The target was the YdhG-like domain-containing protein from Bacilli.

Target sequence: MADKRRENEEVNQFILKLPEDIQNIASALRKIILNSSQELQEEFKWSMPNYSYKGLVCYIQTAKSHVNLGFHRGNVLQEKDTNKLLQGSGKALRYIRVKKMEEVQPEAIASLIEEAVRLNEELSS

Starting nanobody (VHH) sequence, numbered sequentially along the chain: QLQLVESGGGLVQAGGSMRLSCAASRNGDIEIAGWHRQAPGKQRELVAKIMVGLKNYADSVKGRFTISRDNTKNTVYLQMNSLKVEDTAVYYCAAILVTRVSDYWGQGTQVTVSS

This is the structural model for those sequences.
Amino acid sequence: MADKRRENEEVNQFILKLPEDIQNIASALRKIILNSSQELQEEFKWSMPNYSYKGLVCYIQTAKSHVNLGFHRGNVLQEKDTNKLLQGSGKALRYIRVKKMEEVQPEAIASLIEEAVRLNEELSS
Amino acid sequence: QLQLVESGGGLVQAGGSMRLSCAASRNGDIEIAGWHRQAPGKQRELVAKIMVGLKNYADSVKGRFTISRDNTKNTVYLQMNSLKVEDTAVYYCAAILVTRVSDYWGQGTQVTVSS
């Protein structure tokens, strides 16, 4: 269960303005992110939800018909992505595109987030 | 350290065009770059961002502004057409490095649109 005290108010307002199906997906991803690590900090930057722990971890980018969960260390994470959720061809950014609620894979997403947090922990030590 | 330097601002008449440039001092692992602006008495707002083949714009500038990136010159551009008095603001270049802690910001360049 996500701790509502860690929920950023600007992100709350951003999500409330989304179309219902996009709002539901974004809210589900937000809960998975915040539950995956109690140390993640939520901020509203670049007109989207951002999550950090000792550096940038992930973001939620919404569109009219889908939501992308993006990872700043996506190229490294892709080596651990056994469910092949990550896509994209950037230098480091990779994302999971979710068009429908049933495409949300909570355990696989949480695993990637936990790995991203661990990677940042290693770099800072 | 990454430094971002904006250029190209100044005074322009409404309806005119202007191009802002943002030069990065190093190539680094810049995956997200963009422009924000702050008008007097208002909060800083995102104008445009470019992320690995994806471009997003504030509703107020869609169709008038275009963001682009030249990786060979470590430069991000904002082409501003059909300028309005309401576009008057300090424009800030910003970037996110892939592997590290925070956003990087330039010092800002003033754009003034006169009627």
């Amino acid at each position: 269960m996500a701790d509502k005290r860690r929920e950023n108010e600007e992100v709350n307002q951003f999500i409330l303005k989304l179309p219902e199906d996009i709002q539901n997906i974004a809210s589900a991803l937000r809960k998975i992110i915040l539950n995956s690590s109690q140390e993640l900090q939520e901020e509203f930057k670049w007109s989207m939800p951002n999550y950090s722990y000792k550096g940038l971890v992930c973001y939620i980018q919404t569109a009219k018909s889908h939501v992308n969960l993006g990872f700043h260390r996506g190229n490294v994470l892709q080596e651990k992505d056994t469910n092949k959720l990550l896509q994209g061809s950037g230098k480091a950014l990779r994302y999971i595109r979710v068009k429908k609620m049933e495409e949300v894979q909570p355990e696989a997403i949480a695993s990637l987030i936990e790995e991203a947090v661990r990677l940042n922990e290693e770099l800072s030590s | 350290q990454l430094q971002l330097v904006e250029s190209g601002g100044g005074l322009v008449q409404a309806g005119g065009s202007m191009r802002l440039s943002c030069a990065a001092s190093r190539n680094g692992d810049i995956e997200i770059a963009g422009w924000h602006r702050q008008a007097p008495g208002k909060q800083r707002e995102l104008v445009a961002k470019i992320m690995v083949g994806l471009k997003n714009y504030a509703d107020s500038v869609k169709g008038r502004f275009t963001i682009s990136r030249d990786n060979t010159k470590n430069t991000v551009y904002l082409q501003m057409n059909s300028l309005k008095v309401e576009d008057t603001a300090v424009y800030y270049c910003a970037a996110i490095l892939v592997t590290r802690v925070s956003d990087y910001w330039g010092q800002g360049t003033q754009v003034t649109v006169s009627s």

All structures and binding changes described here were computed by a model, and none was measured.

## Design 1: E31D

Against the starting binder, the first incumbent, the E31D variant lost on predicted affinity. In the binder's CDR1, E31 had rested against target K91, A92 and L93 and hydrogen-bonded to the backbone of A92. Aspartate kept only the L93 contact, although binder D29 now met K91. Since the charge was unchanged, shorter reach was the likely cause.

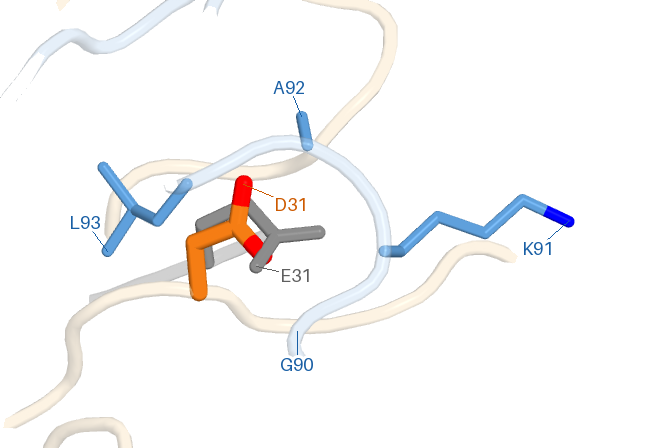
E31D beside target G90, K91, A92 and L93, with the old side chain gray, the new one orange and target residues blue. These views use one predicted model apiece and draw its polar contacts as dashes; the description keeps to bonds found in a majority of the models.

## Design 2: G34I

For G34I, the model predicted greatly impaired binding. G34 in CDR1 had only grazed target W46, and the isoleucine variant could not be placed reliably on the target. Glycine has no side chain, so a branched replacement may have taken space that the tryptophan needed.

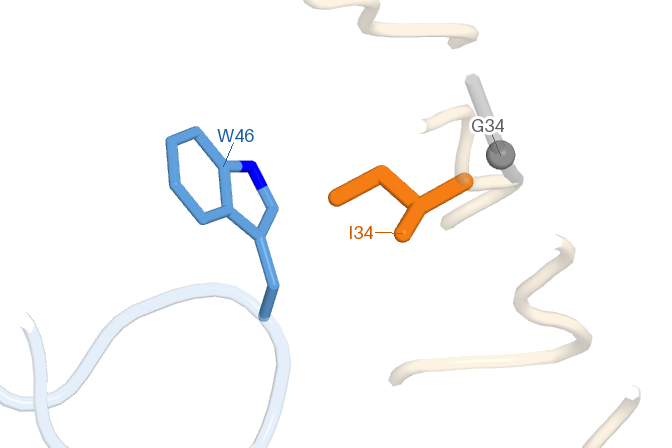
The G34I substitution near target W46.

## Design 3: E31V

The E31V variant was predicted to engage the target less strongly than the incumbent did. Valine retained the contact with target L93 but gave up K91 and A92, and its hydrocarbon side chain could not replace the hydrogen bond to the A92 backbone. A new contact between binder V98 and target R73 apparently did not compensate in this setting.

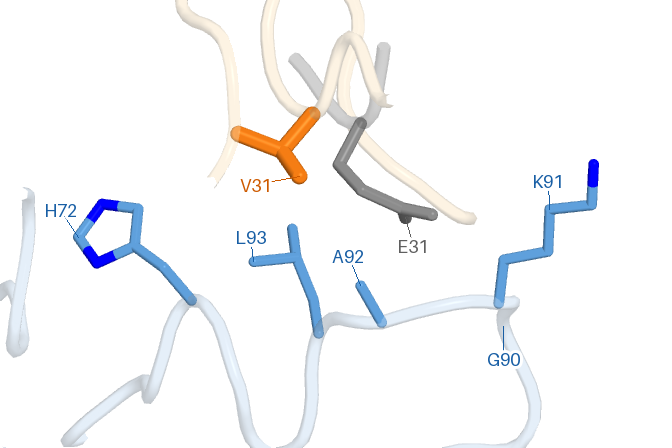
E31V with target H72 and the G90 to L93 loop.

## Design 4: I96A

The substitution I96A greatly strengthened the modelled interaction, and this design became the incumbent. In CDR3, isoleucine had touched target W46 and L56, whereas alanine touched only W46. Nearby, binder V98 gained a backbone-to-backbone hydrogen bond with L56 and contacts with target H72 and R73, while binder E31 left L93. The smaller residue probably let CDR3 settle closer, trading a side-chain contact for a better fit of the whole loop.

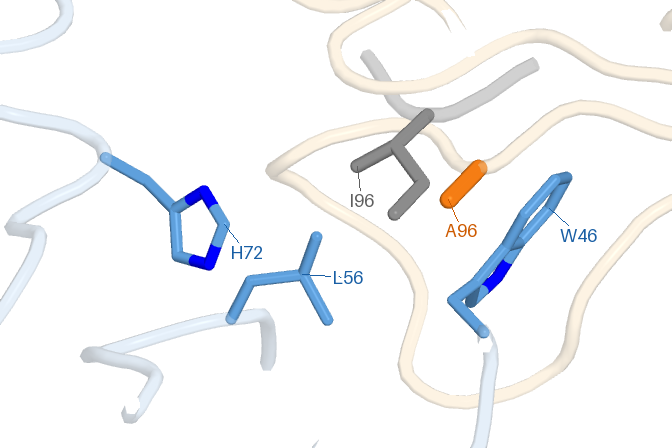
I96A among target W46, L56 and H72.

## Design 5: R100V

With R100V added to the I96A incumbent, predicted binding fell. R100 in CDR3 had lain at the fringe of target G55 and L56, and valine only brushed L56. These marginal contacts did little to explain the result. Elsewhere, binder E31, which in the incumbent lay against target H72 and hydrogen-bonded to it, lost both interactions, suggesting an indirect effect.

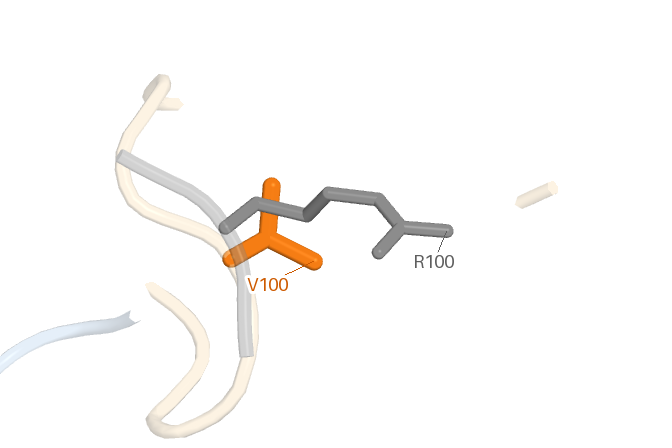
R100V, with no target residue near enough to be drawn.

## Design 6: A95E

Compared with the incumbent, A95E lost heavily on predicted affinity. A95 in CDR3 had made only glancing contact with target W46, and the model found no dependable arrangement for the variant complex. A longer, charged side chain may have disturbed the base of the loop, but there were no reliable contacts to confirm this.

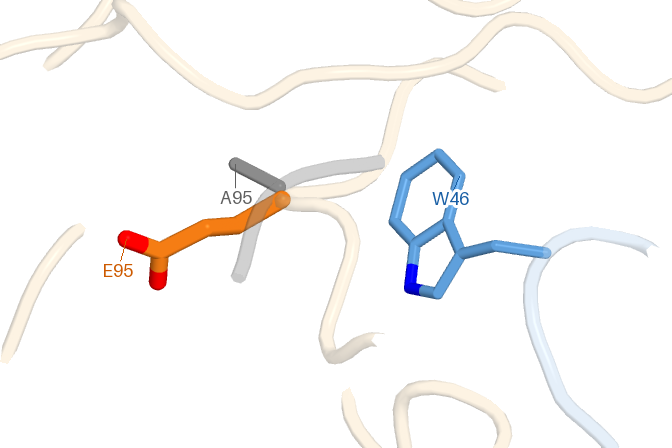
A95E near target W46, with the variant laid onto the earlier design's pose.

## Design 7: T99L

The calculation for T99L indicated severely impaired binding. T99 in CDR3 had skirted target K54, G55 and R73, whereas leucine reached target L123. Binder M51 gained contacts with target M48 and L93, and binder V52 with L93. However, binder K49 lost its hydrogen bond to target Q61, and binder V98 parted from H72. The added hydrophobic contacts apparently came at the expense of the existing fit.

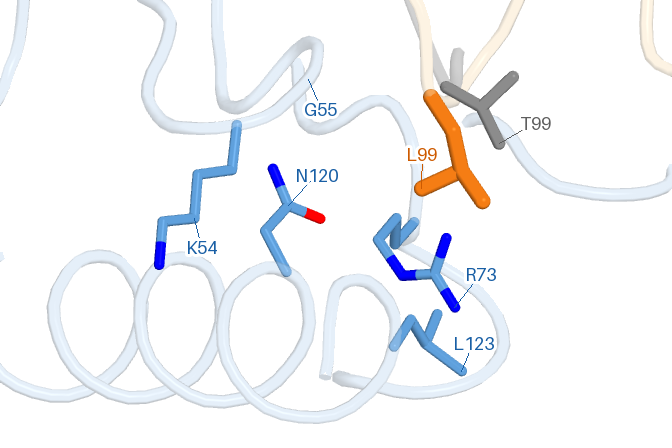
T99L with target K54, G55, R73, N120 and L123.

## Design 8: D103M

The D103M variant was expected to hold the target far less strongly than the incumbent. D103 in CDR3 had formed a salt bridge with target K45 and had both touched and hydrogen-bonded to W46. The variant yielded no trustworthy binding geometry. Methionine is uncharged and a poor hydrogen-bond partner, so loss of those polar links was a plausible cause.

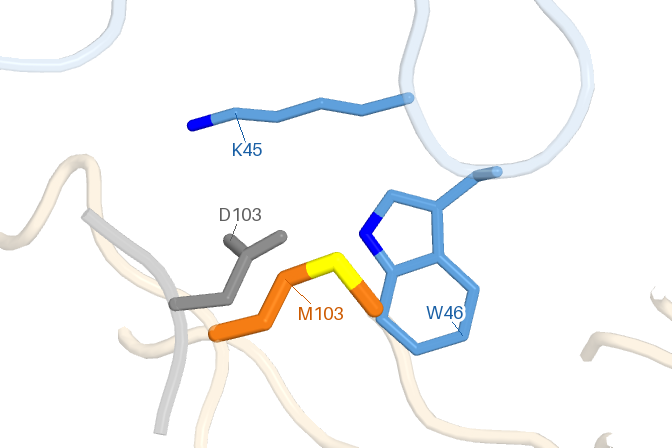
D103M beside target K45 and W46.

## Design 9: K49N

The effect of K49N was to weaken the predicted interaction greatly. K49 in CDR2 had lain against target W46 and hydrogen-bonded to both its backbone and target Q61. Asparagine preserved the W46 interactions but lost Q61. New contacts from binder L46 to target S47 and from binder M51 to target M48 did not make up the difference, suggesting that lysine's length or charge mattered.

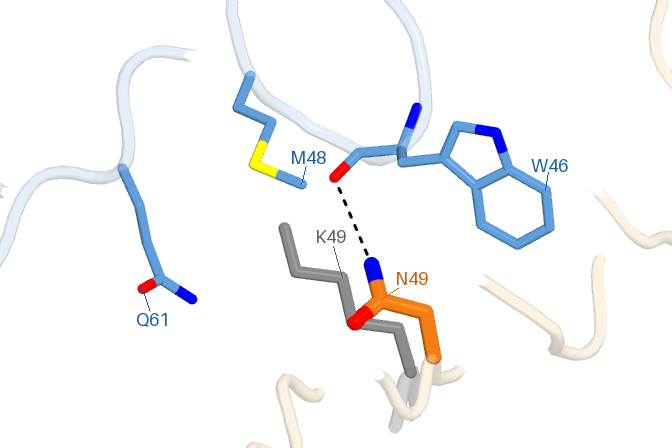
K49N with target W46, M48 and Q61.

## Design 10: G34L

With G34L in place, computed binding fell sharply. Leucine made full contact with target W46, which glycine had scarcely reached, but binder framework residue H36 lost its own contact with that tryptophan. Binder E31 also moved from target H72 to K91 and A92. Filling the space at position 34 seemed to unseat W46, so an extra contact brought no net benefit.

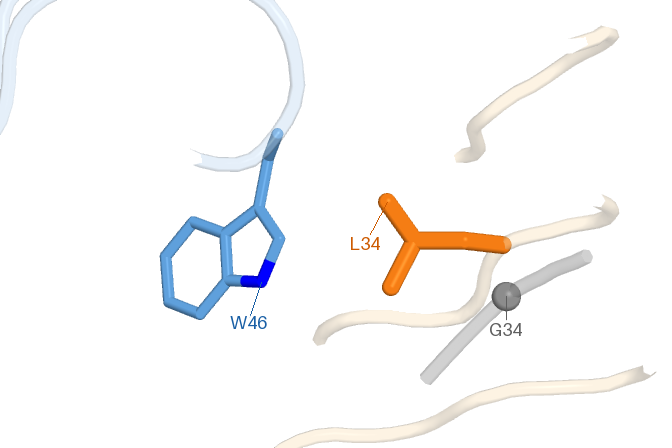
The G34L substitution beside target W46.

## Design 11: D103E

Against the incumbent, D103E lost by a wide margin on predicted affinity. Glutamate kept the salt bridge to target K45 and lay against K45 and W46, but the hydrogen bond to W46 disappeared. So did those from binder E31 to target H72 and from binder K49 to target Q61, although binder M51 gained a contact with M48. Charge alone appeared insufficient, and aspartate's shorter length probably positioned the carboxylate for both partners.

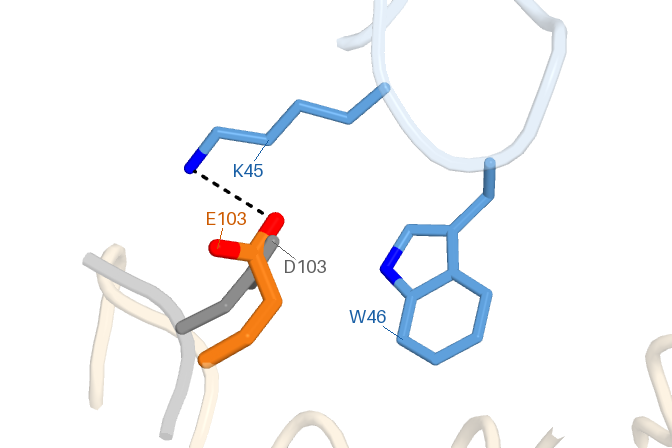
D103E next to target K45 and W46.

## Design 12: V52D

For V52D, the model predicted improved binding, and the new incumbent carried both I96A and V52D. Valine in CDR2 had only skimmed target G90. Aspartate sat against G90 and L93 and hydrogen-bonded to the backbone of K91, probably suiting this loop because a carboxylate can accept bonds from exposed backbone amides.

Binder M51 also gained contacts with target M48 and L93, and binder D103 nestled against K45. Together these gains apparently outweighed the loss of the K49 bond to target Q61 and the V98 contact with target H72.

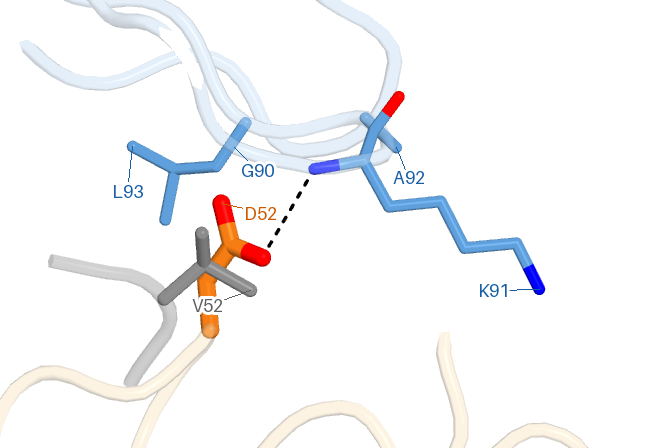
V52D beside target G90, K91, A92 and L93.

## Design 13: G34W

The G34W variant was modelled as engaging the target far less strongly than the new incumbent. The largest side chain replaced a glycine at the edge of target W46, and the complex could not be predicted with confidence. Isoleucine, leucine and tryptophan had now all done serious harm here, consistent with a need for empty space.

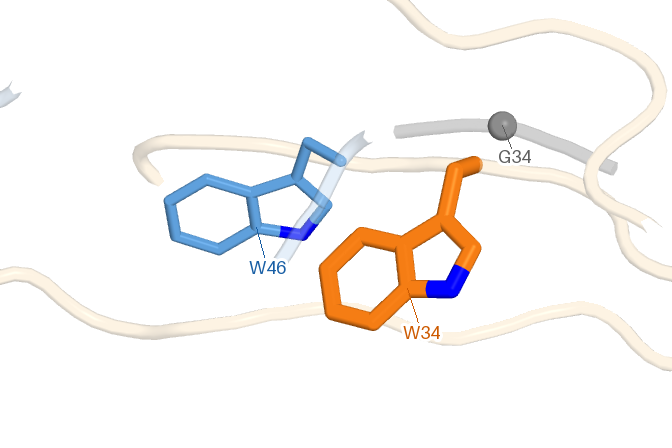
The G34W substitution near target W46.

## Design 14: A94L

The substitution A94L greatly weakened the computed interaction. Both alanine and leucine at this CDR3 position contacted target W46. Elsewhere, binder D52 gained a hydrogen bond to the backbone of target L93, and binder E31 lost contact with target L56. These changes did not explain so large a penalty, though crowding around W46 was a reasonable inference.

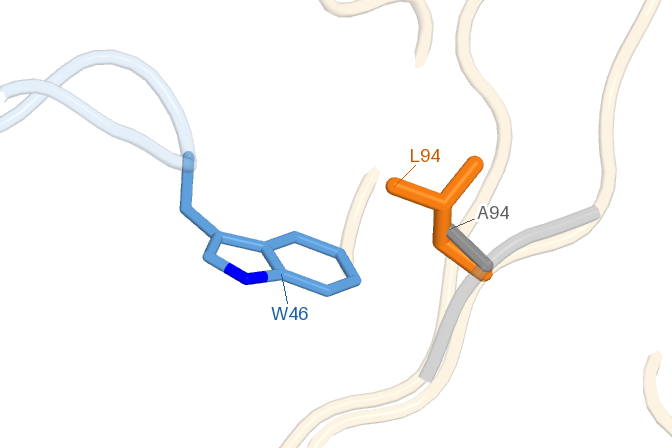
A94L next to target W46.

## Design 15: A96V

With A96V in place, predicted binding dropped steeply. Valine touched target L56 instead of W46, and the binder shifted on the target. Binder D52 lost its G90 contact and its bond to the K91 backbone, binder D29 formed a salt bridge with K91, and binder E31 moved from L56 to L93. Like the original isoleucine, valine branches close to the backbone, and it was probably too bulky for this site.

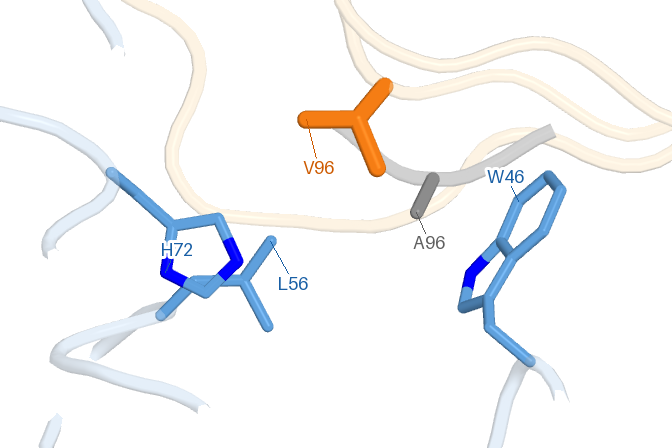
A96V among target W46, L56 and H72.

## Design 16: K49Q

Set against the incumbent, K49Q lost on predicted affinity. Glutamine still lay against target W46 but no longer hydrogen-bonded to its backbone. Asparagine had kept that bond and also fared poorly, so the bond was unlikely to be the whole explanation. Both neutral amides lacked lysine's reach and positive charge.

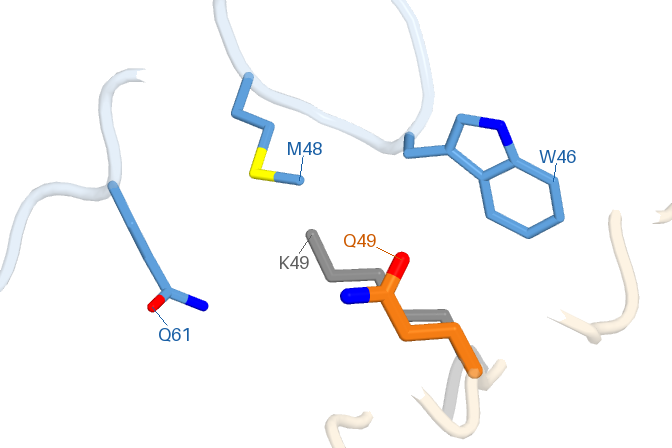
K49Q with target W46, M48 and Q61.

## Design 17: E31V

For E31V, now combined with I96A and V52D, the model predicted improved binding, and the substitution was kept. Glutamate had contacted target L56 and H72 and hydrogen-bonded to H72, whereas valine lay against L93. Binder D52 gained hydrogen bonds to the backbones of target A92 and L93, and binder V98 regained H72.

The same substitution had lowered predicted affinity in design 3, where it removed a bond to the A92 backbone. Here D52 could supply that bond, which probably freed position 31 to serve as a hydrophobic partner for L93.

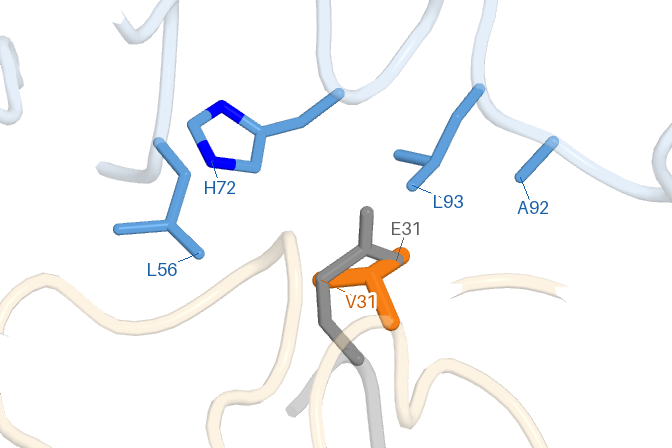
E31V with target L56, H72, A92 and L93.

## What the predictions favored

Design 17 was the best overall. It carried E31V, V52D and I96A and was predicted to bind far more strongly than the starting nanobody.

Final sequence: QLQLVESGGGLVQAGGSMRLSCAASRNGDIVIAGWHRQAPGKQRELVAKIMDGLKNYADSVKGRFTISRDNTKNTVYLQMNSLKVEDTAVYYCAAALVTRVSDYWGQGTQVTVSS

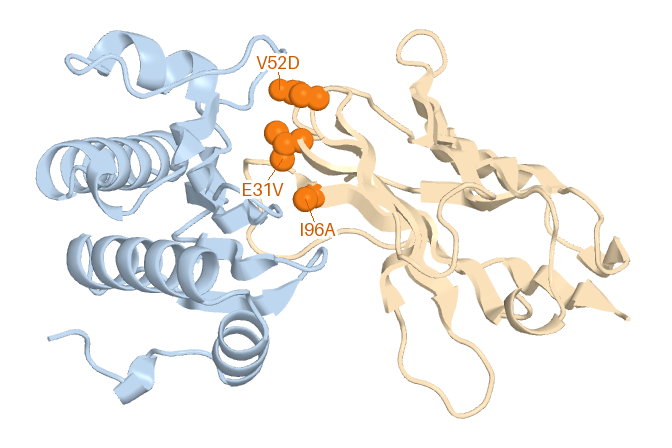
The whole final complex, with the target pale blue, the binder pale orange and side chains that differ from the start shown as orange spheres.

The confidently modelled final interface centered on target W46, surrounded by binder I32, H36, L46, K49, A94, A96 and D103. Here the predictions favored glycine at 34 and alanine at 94 and 96, apparently to leave room for the tryptophan and to let the backbone of binder V98 pair with target L56. They also favored specific polar partners: lysine at 49 for the W46 backbone, and aspartate at 103 for K45 and W46.

At the target's G90 to L93 loop, the predictions favored aspartate at binder position 52 to bond with the backbone. Valine at 31 helped once D52 and A96 were present. Binder M51 added hydrophobic contacts with target M48, Y59 and L93, binder N56 bonded to Q61, and binder V101 met K45, S52, K54 and G55, although these positions were never varied.

The predictions disfavored added bulk at 34, 94 and 96, glutamate at 95, leucine at 99, valine at 100, neutral amides at 49, and methionine or even glutamate at 103. Overall, they favored a binder that left space around W46 and offered polar groups of suitable length to the target's loops.